# Tuning a minibinder against a B3 domain-containing protein

The target is a B3 domain-containing protein from Ericales, possibly just one domain of it.

Target sequence: MDDLNYAPQEPEMWPVSKVLTSSDTSISNAKLHFPKHPFQDRVVEQMGADQKRTLNTDSFRLVVQVVDNDTNEHREMILTNVGCGYNLSSMWGEVIRKKNLKAKQVIRVRWADDCLHFTVPPQSD

Starting binder sequence: DPAVVLIKKVEKATTDREKVRLMAQFQRILVRRRRERERQAGKNSHDLEASAARDKRLAKRFDRYLD

The predicted pose of the binder on its target:
Amino acid sequence: MDDLNYAPQEPEMWPVSKVLTSSDTSISNAKLHFPKHPFQDRVVEQMGADQKRTLNTDSFRLVVQVVDNDTNEHREMILTNVGCGYNLSSMWGEVIRKKNLKAKQVIRVRWADDCLHFTVPPQSD
Amino acid sequence: DPAVVLIKKVEKATTDREKVRLMAQFQRILVRRRRERERQAGKNSHDLEASAARDKRLAKRFDRYLD
């Protein structure tokens, strides 16, 4: 249990972070955009083969389970491959409203247990 | 064709929650059909390609009713 087992758990627990833009928090837009990197490498590549094929080849849209790790609420949303990145949509507007999300807050995401998990920690500055 | 039935249902859907539920069912059908085509790889390759192309067209039709 010594130095050989050292692993920085906290930095890799949320491998993707993004500063929310005005567009990401617009009720009328109701879409969260992730630039292609690092989201593709750290989230999409962890998905199952059928999910990756659906998202990258077939329809470019994938229904995903989204888990708010702050509230433990589960929602289904649509993840769309838009070429330059990925958009999370459909029920995202409900998250904006319920959590009162604003631009400049930070969202952190990870893929685990066939779900897209996120947290919006309190803004530290 | 149950995929076409779901397209007709999503055309009439009025909420995002209903549209996502319908899309989840639609994708399960298309994934199942893709996996069946993969099990038959090497047989009737023209028919399998036509089936895949048809499902691609159905997915585009479904897309018209998503934002």

The structures and effects described here are all computational predictions, and none has been checked by experiment.

## The flanking contacts and the charged patch

Step 1 mutates leucine 66 to tryptophan in the binder's third helix, and the predicted effect is strongly negative. Leu66 rests against the target's Arg61 and Ile78. Tryptophan keeps those neighbors and also reaches the target's Ser90, so no lost contact explains the result. The large ring may simply fit less comfortably.

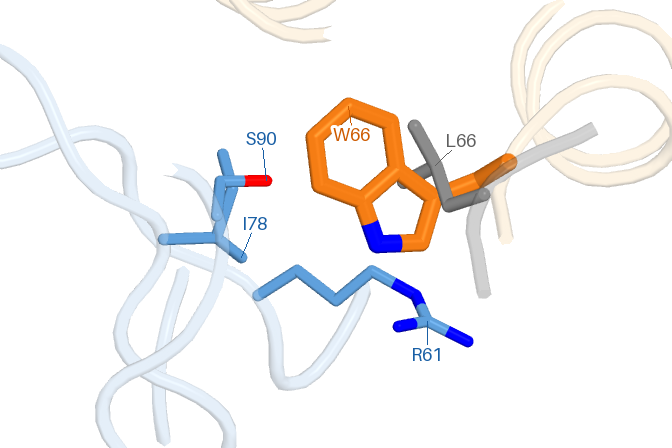
Leucine 66 to tryptophan, with the old side chain in gray, the new one in orange and the target's Arg61, Ile78 and Ser90 in blue. In every panel, a dashed line is a polar contact in that particular model; some don't hold up in repeat predictions, and the text doesn't count them.

Step 2 changes arginine 17 to leucine and glutamate 38 to tyrosine, toward opposite ends of the second helix. Computed binding goes down sharply. Leu17 only grazes the target's Met91 and cannot replace arginine's salt bridge to its Glu94. Tyr38 lies against the target's Arg53 without the former charge pairing, and binder Arg34 loses a backbone hydrogen bond. Either missing charge could be responsible.

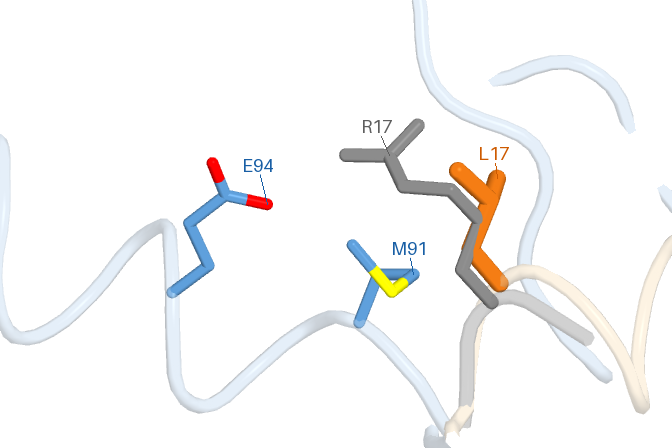
Arginine 17 to leucine, beside the target's Met91 and Glu94.

In step 3, arginine 35 to aspartate is computed to be very unfavorable. Arg35, on the second helix, forms a salt bridge with the target's Asp50, whereas the mutant has no reliably predicted binding position. Putting a negative charge opposite Asp50 probably turns attraction into repulsion.

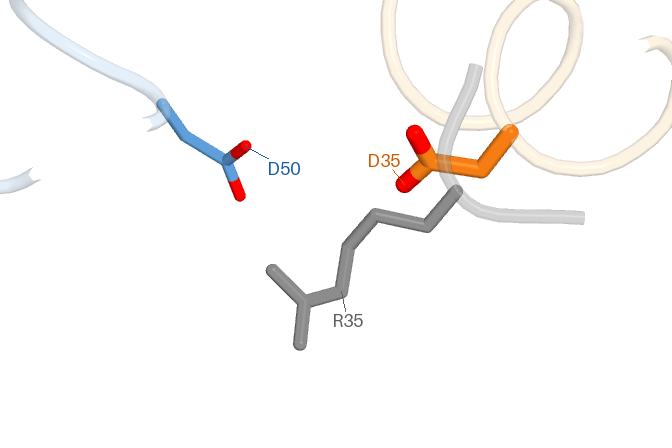
Arginine 35 to aspartate, near the target's Asp50.

Step 4 combines alanine 24 to valine with arginine 34 to alanine, and the predicted effect is strongly negative. Ala24 sits against the target's Val63. Further along the same helix, Arg34 forms salt bridges with the target's Asp50 and Asp58 and a hydrogen bond to the Asp50 backbone. Alanine can do none of this, and valine may crowd position 24, but the mutant complex is too uncertain to tell.

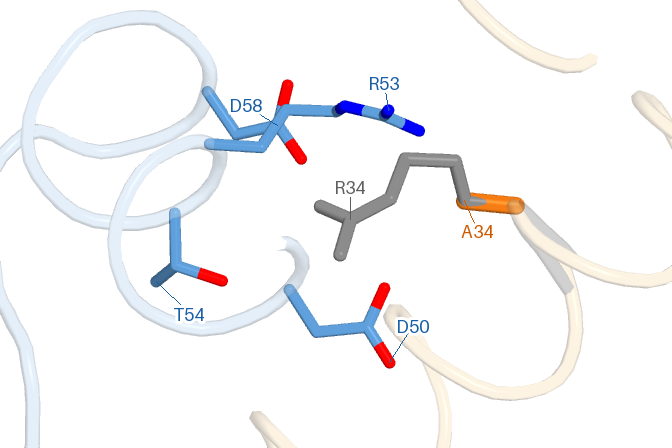
Arginine 34 to alanine, overlaid on the parent's pose with the target's Asp50, Arg53, Thr54 and Asp58.

Step 5 mutates arginine 34 to tyrosine alone, and computed binding goes down steeply. Again the binder cannot be placed with confidence. Tyrosine is large and can donate a hydrogen bond, but a neutral ring is probably a poor substitute for a positive group between the target's aspartates.

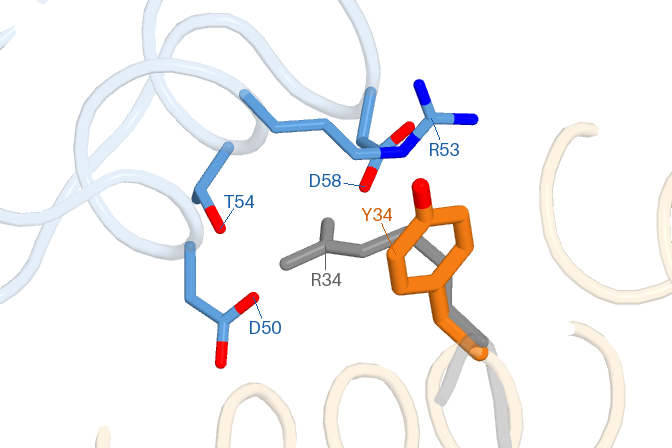
Arginine 34 to tyrosine, among the target's Asp50, Arg53, Thr54 and Asp58.

## The target's strands and the neighboring charges

Step 6 changes methionine 23 to phenylalanine in the second helix, and the predicted effect is positive. Both side chains lie on the target's strand residues Arg61, Val63 and Ile78, a largely nonpolar surface if one includes the arginine's carbon stem. A flat, rigid ring plausibly covers it better than flexible methionine.

Elsewhere, binder Asp67 gains a hydrogen bond to the target's Ser89, binder Arg34 loses its backbone hydrogen bond, and binder Asp63 keeps only its salt bridge to the target's Arg61. Phe23 enters the parent sequence, the best design so far and the base for further mutations.

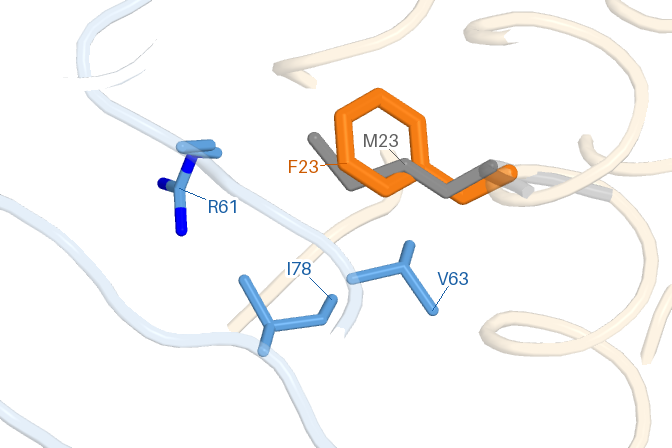
Methionine 23 to phenylalanine, against the target's Arg61, Val63 and Ile78.

Step 7 pairs glutamine 27 to arginine with aspartate 63 to glutamate, a combination computed to be highly unfavorable. In the parent sequence, Gln27 hydrogen-bonds to the target's backbone at Arg61 and Val63. Its amide can both donate and accept, which suits an exposed strand, while arginine's side chain only donates. That is a plausible cause, although no dependable pose emerges and the longer acid at binder position 63 may contribute.

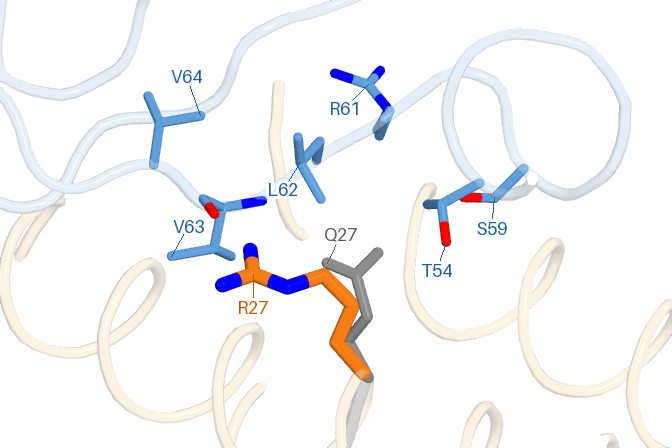
Glutamine 27 to arginine, overlaid on the parent's pose with the target's Thr54, Ser59, Arg61, Leu62, Val63 and Val64.

With arginine 34 to lysine and arginine 35 to tyrosine in step 8, computed binding goes down. Lys34 keeps the salt bridge to the target's Asp58, but neither new residue pairs charges with its Asp50, which gets a hydrogen bond from Tyr35 instead. The binder's Gln27 and Asp67 also lose hydrogen bonds, to the target's Val63 and Ser89 respectively. The new pair seems to replace the arginines only in part.

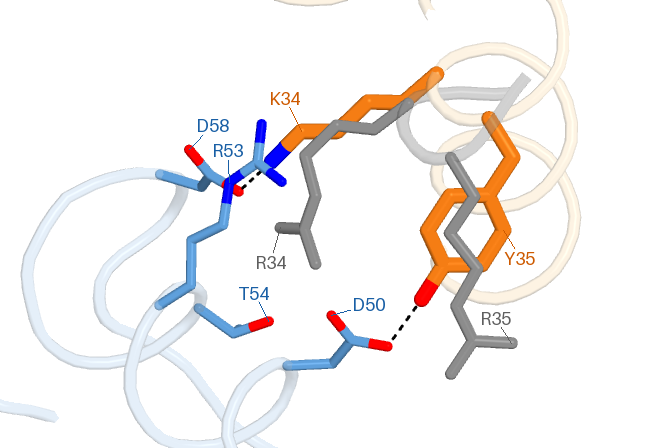
Arginine 34 to lysine and arginine 35 to tyrosine, with the target's Asp50, Arg53, Thr54 and Asp58.

With glutamate 38 to aspartate and aspartate 63 to histidine in step 9, computed binding goes up. The shorter Asp38 still pairs with the target's Arg53, while His63, on the third helix, leans against the target's Arg61 in place of a salt bridge. Binder Gln27 now touches the target's Leu62, and binder Arg34 gains hydrogen bonds to the target's Thr54 and Asp50 backbone.

In exchange, the binder's Leu66 and Asp67 let go of the target's Arg61 and Ser89. The second helix may be seating better, though neither mutation can be credited alone. Both join the parent sequence.

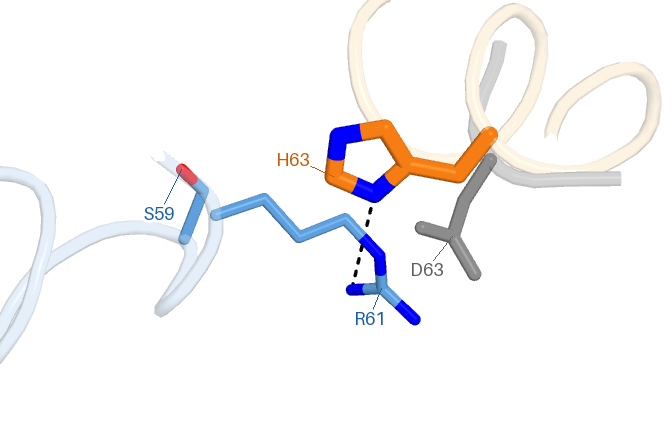
Aspartate 63 to histidine, beside the target's Ser59 and Arg61.

## The middle of the second helix

Step 10 mutates phenylalanine 23 to tryptophan and glutamine 27 to valine. The predicted effect is strongly negative, and the binder's placement becomes uncertain. Valine's side chain cannot make glutamine's hydrogen bonds to the target backbone, and tryptophan may be too large for the surface that phenylalanine covers.

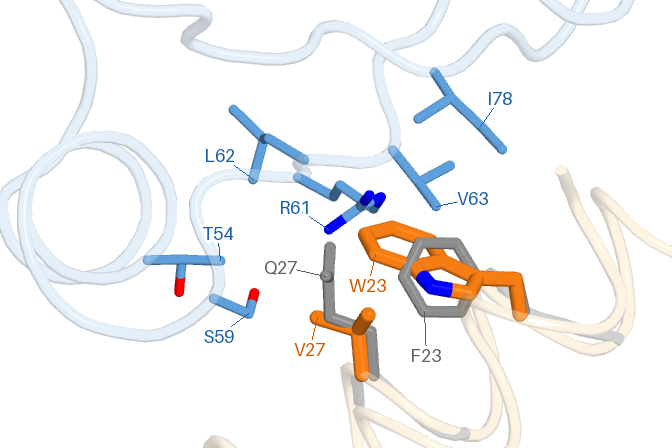
Glutamine 27 to valine and phenylalanine 23 to tryptophan, overlaid on the parent's pose with the target's Thr54, Ser59, Arg61, Leu62, Val63 and Ile78.

Step 11, arginine 17 to lysine with phenylalanine 23 to isoleucine, is computed to be very unfavorable. Without a trustworthy model of this complex, the reasons are tentative. Lysine keeps the charge but may reach the target's Glu94 less easily, and branched isoleucine lacks the flat face that Phe23 offers to the strands.

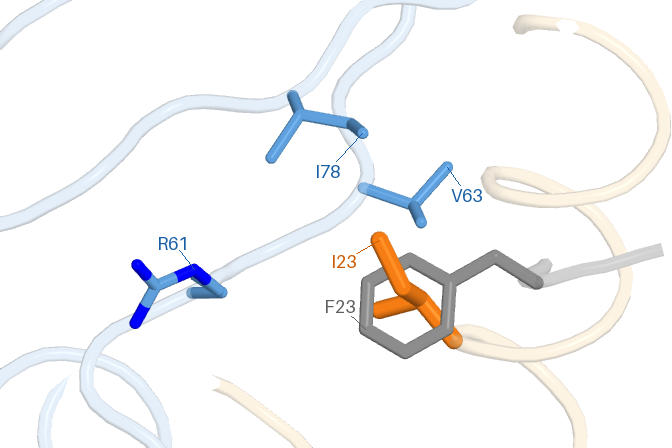
Phenylalanine 23 to isoleucine, with the target's Arg61, Val63 and Ile78.

Step 12 introduces phenylalanine 23 to leucine and histidine 63 to glutamine, and computed binding goes down sharply. Leu23 still meets the target's Val63 and Ile78 but no longer its Arg61. Gln63 stays against that arginine and adds a hydrogen bond to the target's Ser59 backbone. Contacts also shift elsewhere, with losses at the target's Thr54, Leu62 and Met91. A new hydrogen bond does not guarantee a better prediction.

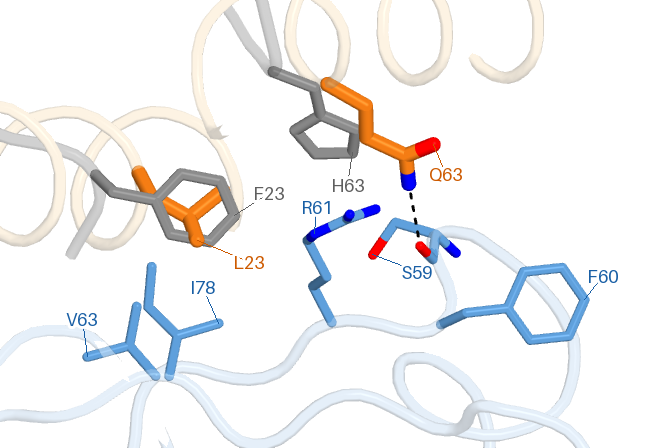
Phenylalanine 23 to leucine and histidine 63 to glutamine, with the target's Ser59, Phe60, Arg61, Val63 and Ile78.

For alanine 24 to glutamine with aspartate 38 to glutamate, in step 13, the predicted effect is large and negative. The mutated positions keep their target partners, Val63 and Arg53. However, binder Arg17 loses its salt bridge, binder Gln27 its hydrogen bond to the target's Val63, and binder Val31 its contact with the target's Asp50. One or both longer side chains may push the helix out of position.

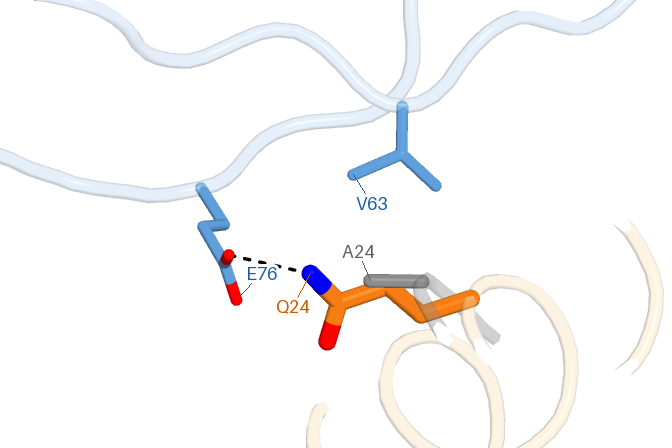
Alanine 24 to glutamine, near the target's Val63 and Glu76.

## The aspartate pair and the nonpolar surface

Step 14 changes arginine 34 to glutamine, and computed binding goes down steeply. Gln34 still lies along the target's Arg53, but the salt bridges and hydrogen bonds to its Asp50, Thr54 and Asp58 are gone. Removing a positive charge next to Arg53 should ease repulsion, yet that apparently falls far short of compensating.

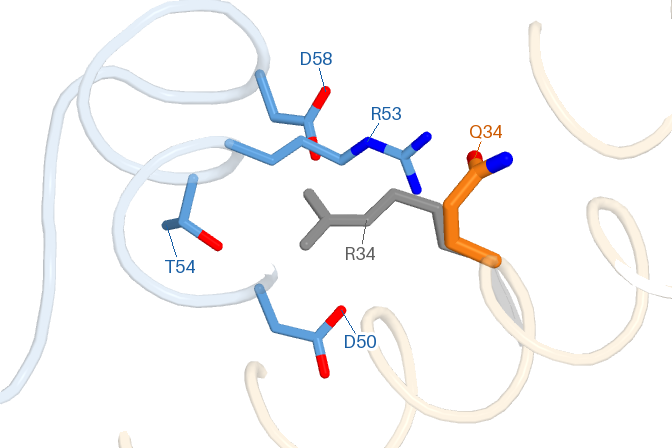
Arginine 34 to glutamine, among the target's Asp50, Arg53, Thr54 and Asp58.

Step 15 returns phenylalanine 23 to methionine, which is computed to be strongly unfavorable. Methionine touches the same target residues, but binder Gln27 loses its hydrogen bond to the target's Arg61 backbone and settles against its Val63. Together with step 6, this suggests that the ring's shape matters, perhaps partly by keeping Gln27 aligned.

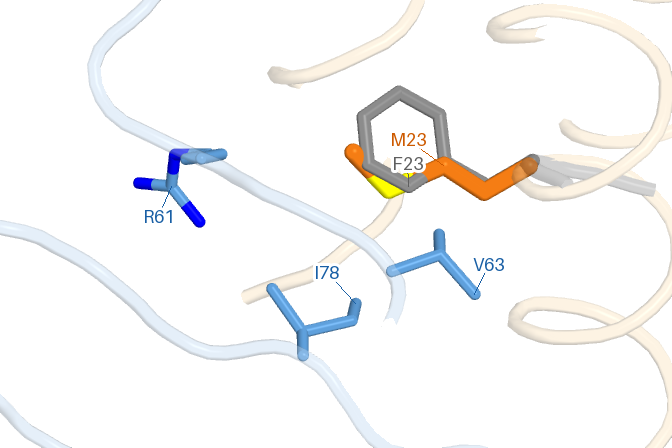
Phenylalanine 23 to methionine, against the target's Arg61, Val63 and Ile78.

In step 16, arginine 34 to lysine has a strongly negative predicted effect. Lys34 touches the target's Asp58 without forming a salt bridge and remains near its like-charged Arg53. The binder's Gln27 and Val31 lose packing too. Charge alone seems insufficient, probably because arginine's broad guanidinium group can engage more partners at once than lysine's amine.

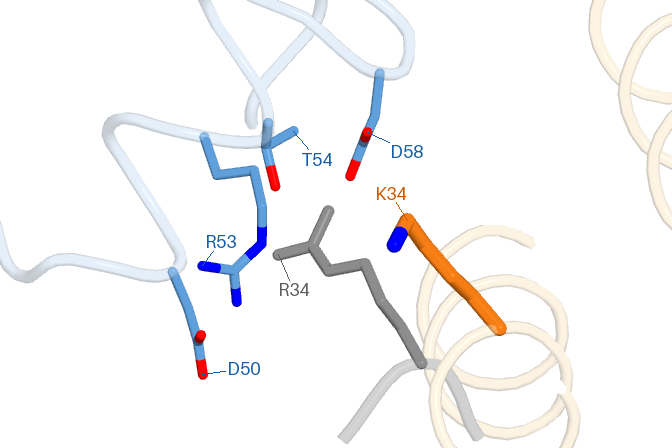
Arginine 34 to lysine, among the target's Asp50, Arg53, Thr54 and Asp58.

## The rim and the charged patch

Step 17 mutates phenylalanine 62 to methionine and tyrosine 65 to leucine, and computed binding is essentially unchanged. Neither third-helix position makes lasting contact with the target before or after, which probably explains the tolerance. The parent sequence stays as it is.

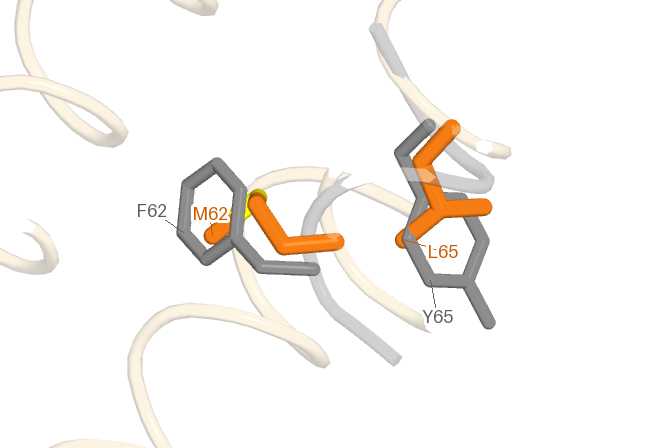
Phenylalanine 62 to methionine and tyrosine 65 to leucine, with no target residue near enough to show.

Step 18, arginine 34 to asparagine, is computed to be unfavorable. Asn34 gives up the salt bridges but touches the target's Arg53 and hydrogen-bonds to its Asp58. That remaining polar link may be why the loss is milder than in steps 14 and 16.

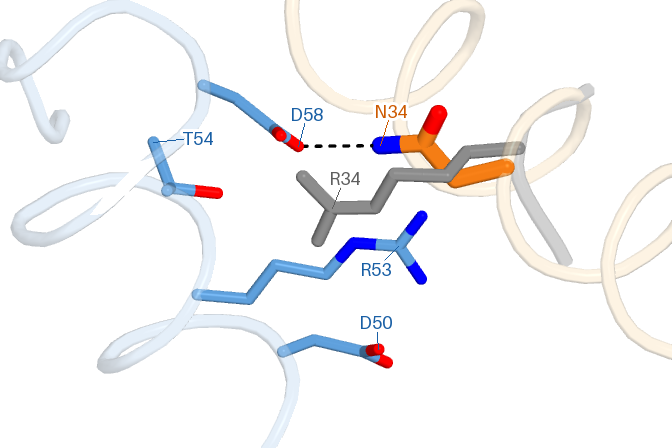
Arginine 34 to asparagine, among the target's Asp50, Arg53, Thr54 and Asp58.

Step 19 combines arginine 21 to histidine with alanine 59 to threonine, and the predicted effect is positive. On the second helix, Arg21 only brushes the target's Glu76, whereas the more compact His21 hydrogen-bonds to it. On the third, Thr59 makes glancing contact with the target's Ser59, where alanine has no stable partner. The hydrogen bond is an appealing explanation, but the mutations are not tested separately. Both are kept.

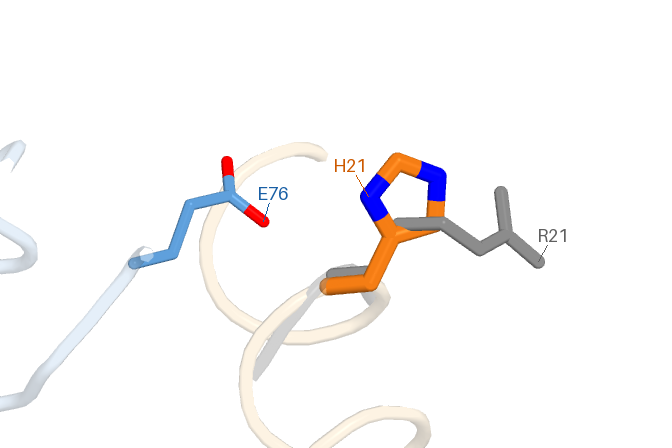
Arginine 21 to histidine, beside the target's Glu76.

## The whole interface

The best design carries arginine 21 to histidine, methionine 23 to phenylalanine, glutamate 38 to aspartate, alanine 59 to threonine and aspartate 63 to histidine. Its computed binding is far better than that of the starting sequence, and its interface is predicted with confidence.

Final binder sequence: DPAVVLIKKVEKATTDREKVHLFAQFQRILVRRRRERDRQAGKNSHDLEASAARDKRLTKRFHRYLD

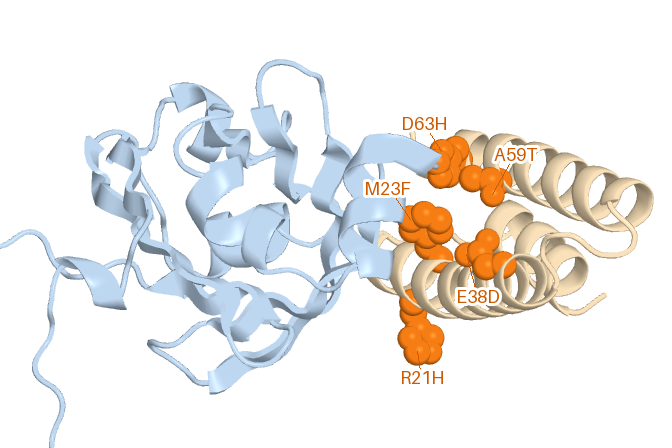
The final complex, with the target in pale blue, the binder in pale orange and side chains that differ from the start as orange spheres.

The predictions favor a binder whose second helix spans the target's strands and its charged patch. The clearest preferences are phenylalanine at position 23, lying across the target's Arg61, Val63 and Ile78, and arginine at 34, linking its Asp50 and Asp58. Paired mutations suggest, less directly, keeping glutamine at 27 to hydrogen-bond to the strand backbone and a small residue at 24.

Around this center, the favored binder matches the target's charges, with Arg17, Arg35 and Asp38 facing the target's Glu94, Asp50 and Arg53 respectively. Its histidines at 21 and 63 meet the target's Glu76 and Arg61, though each arrives alongside another mutation. The predictions argue against tryptophan in place of the binder's Leu66, a negative charge at 35, and even seemingly conservative swaps such as methionine at 23 or lysine at 34.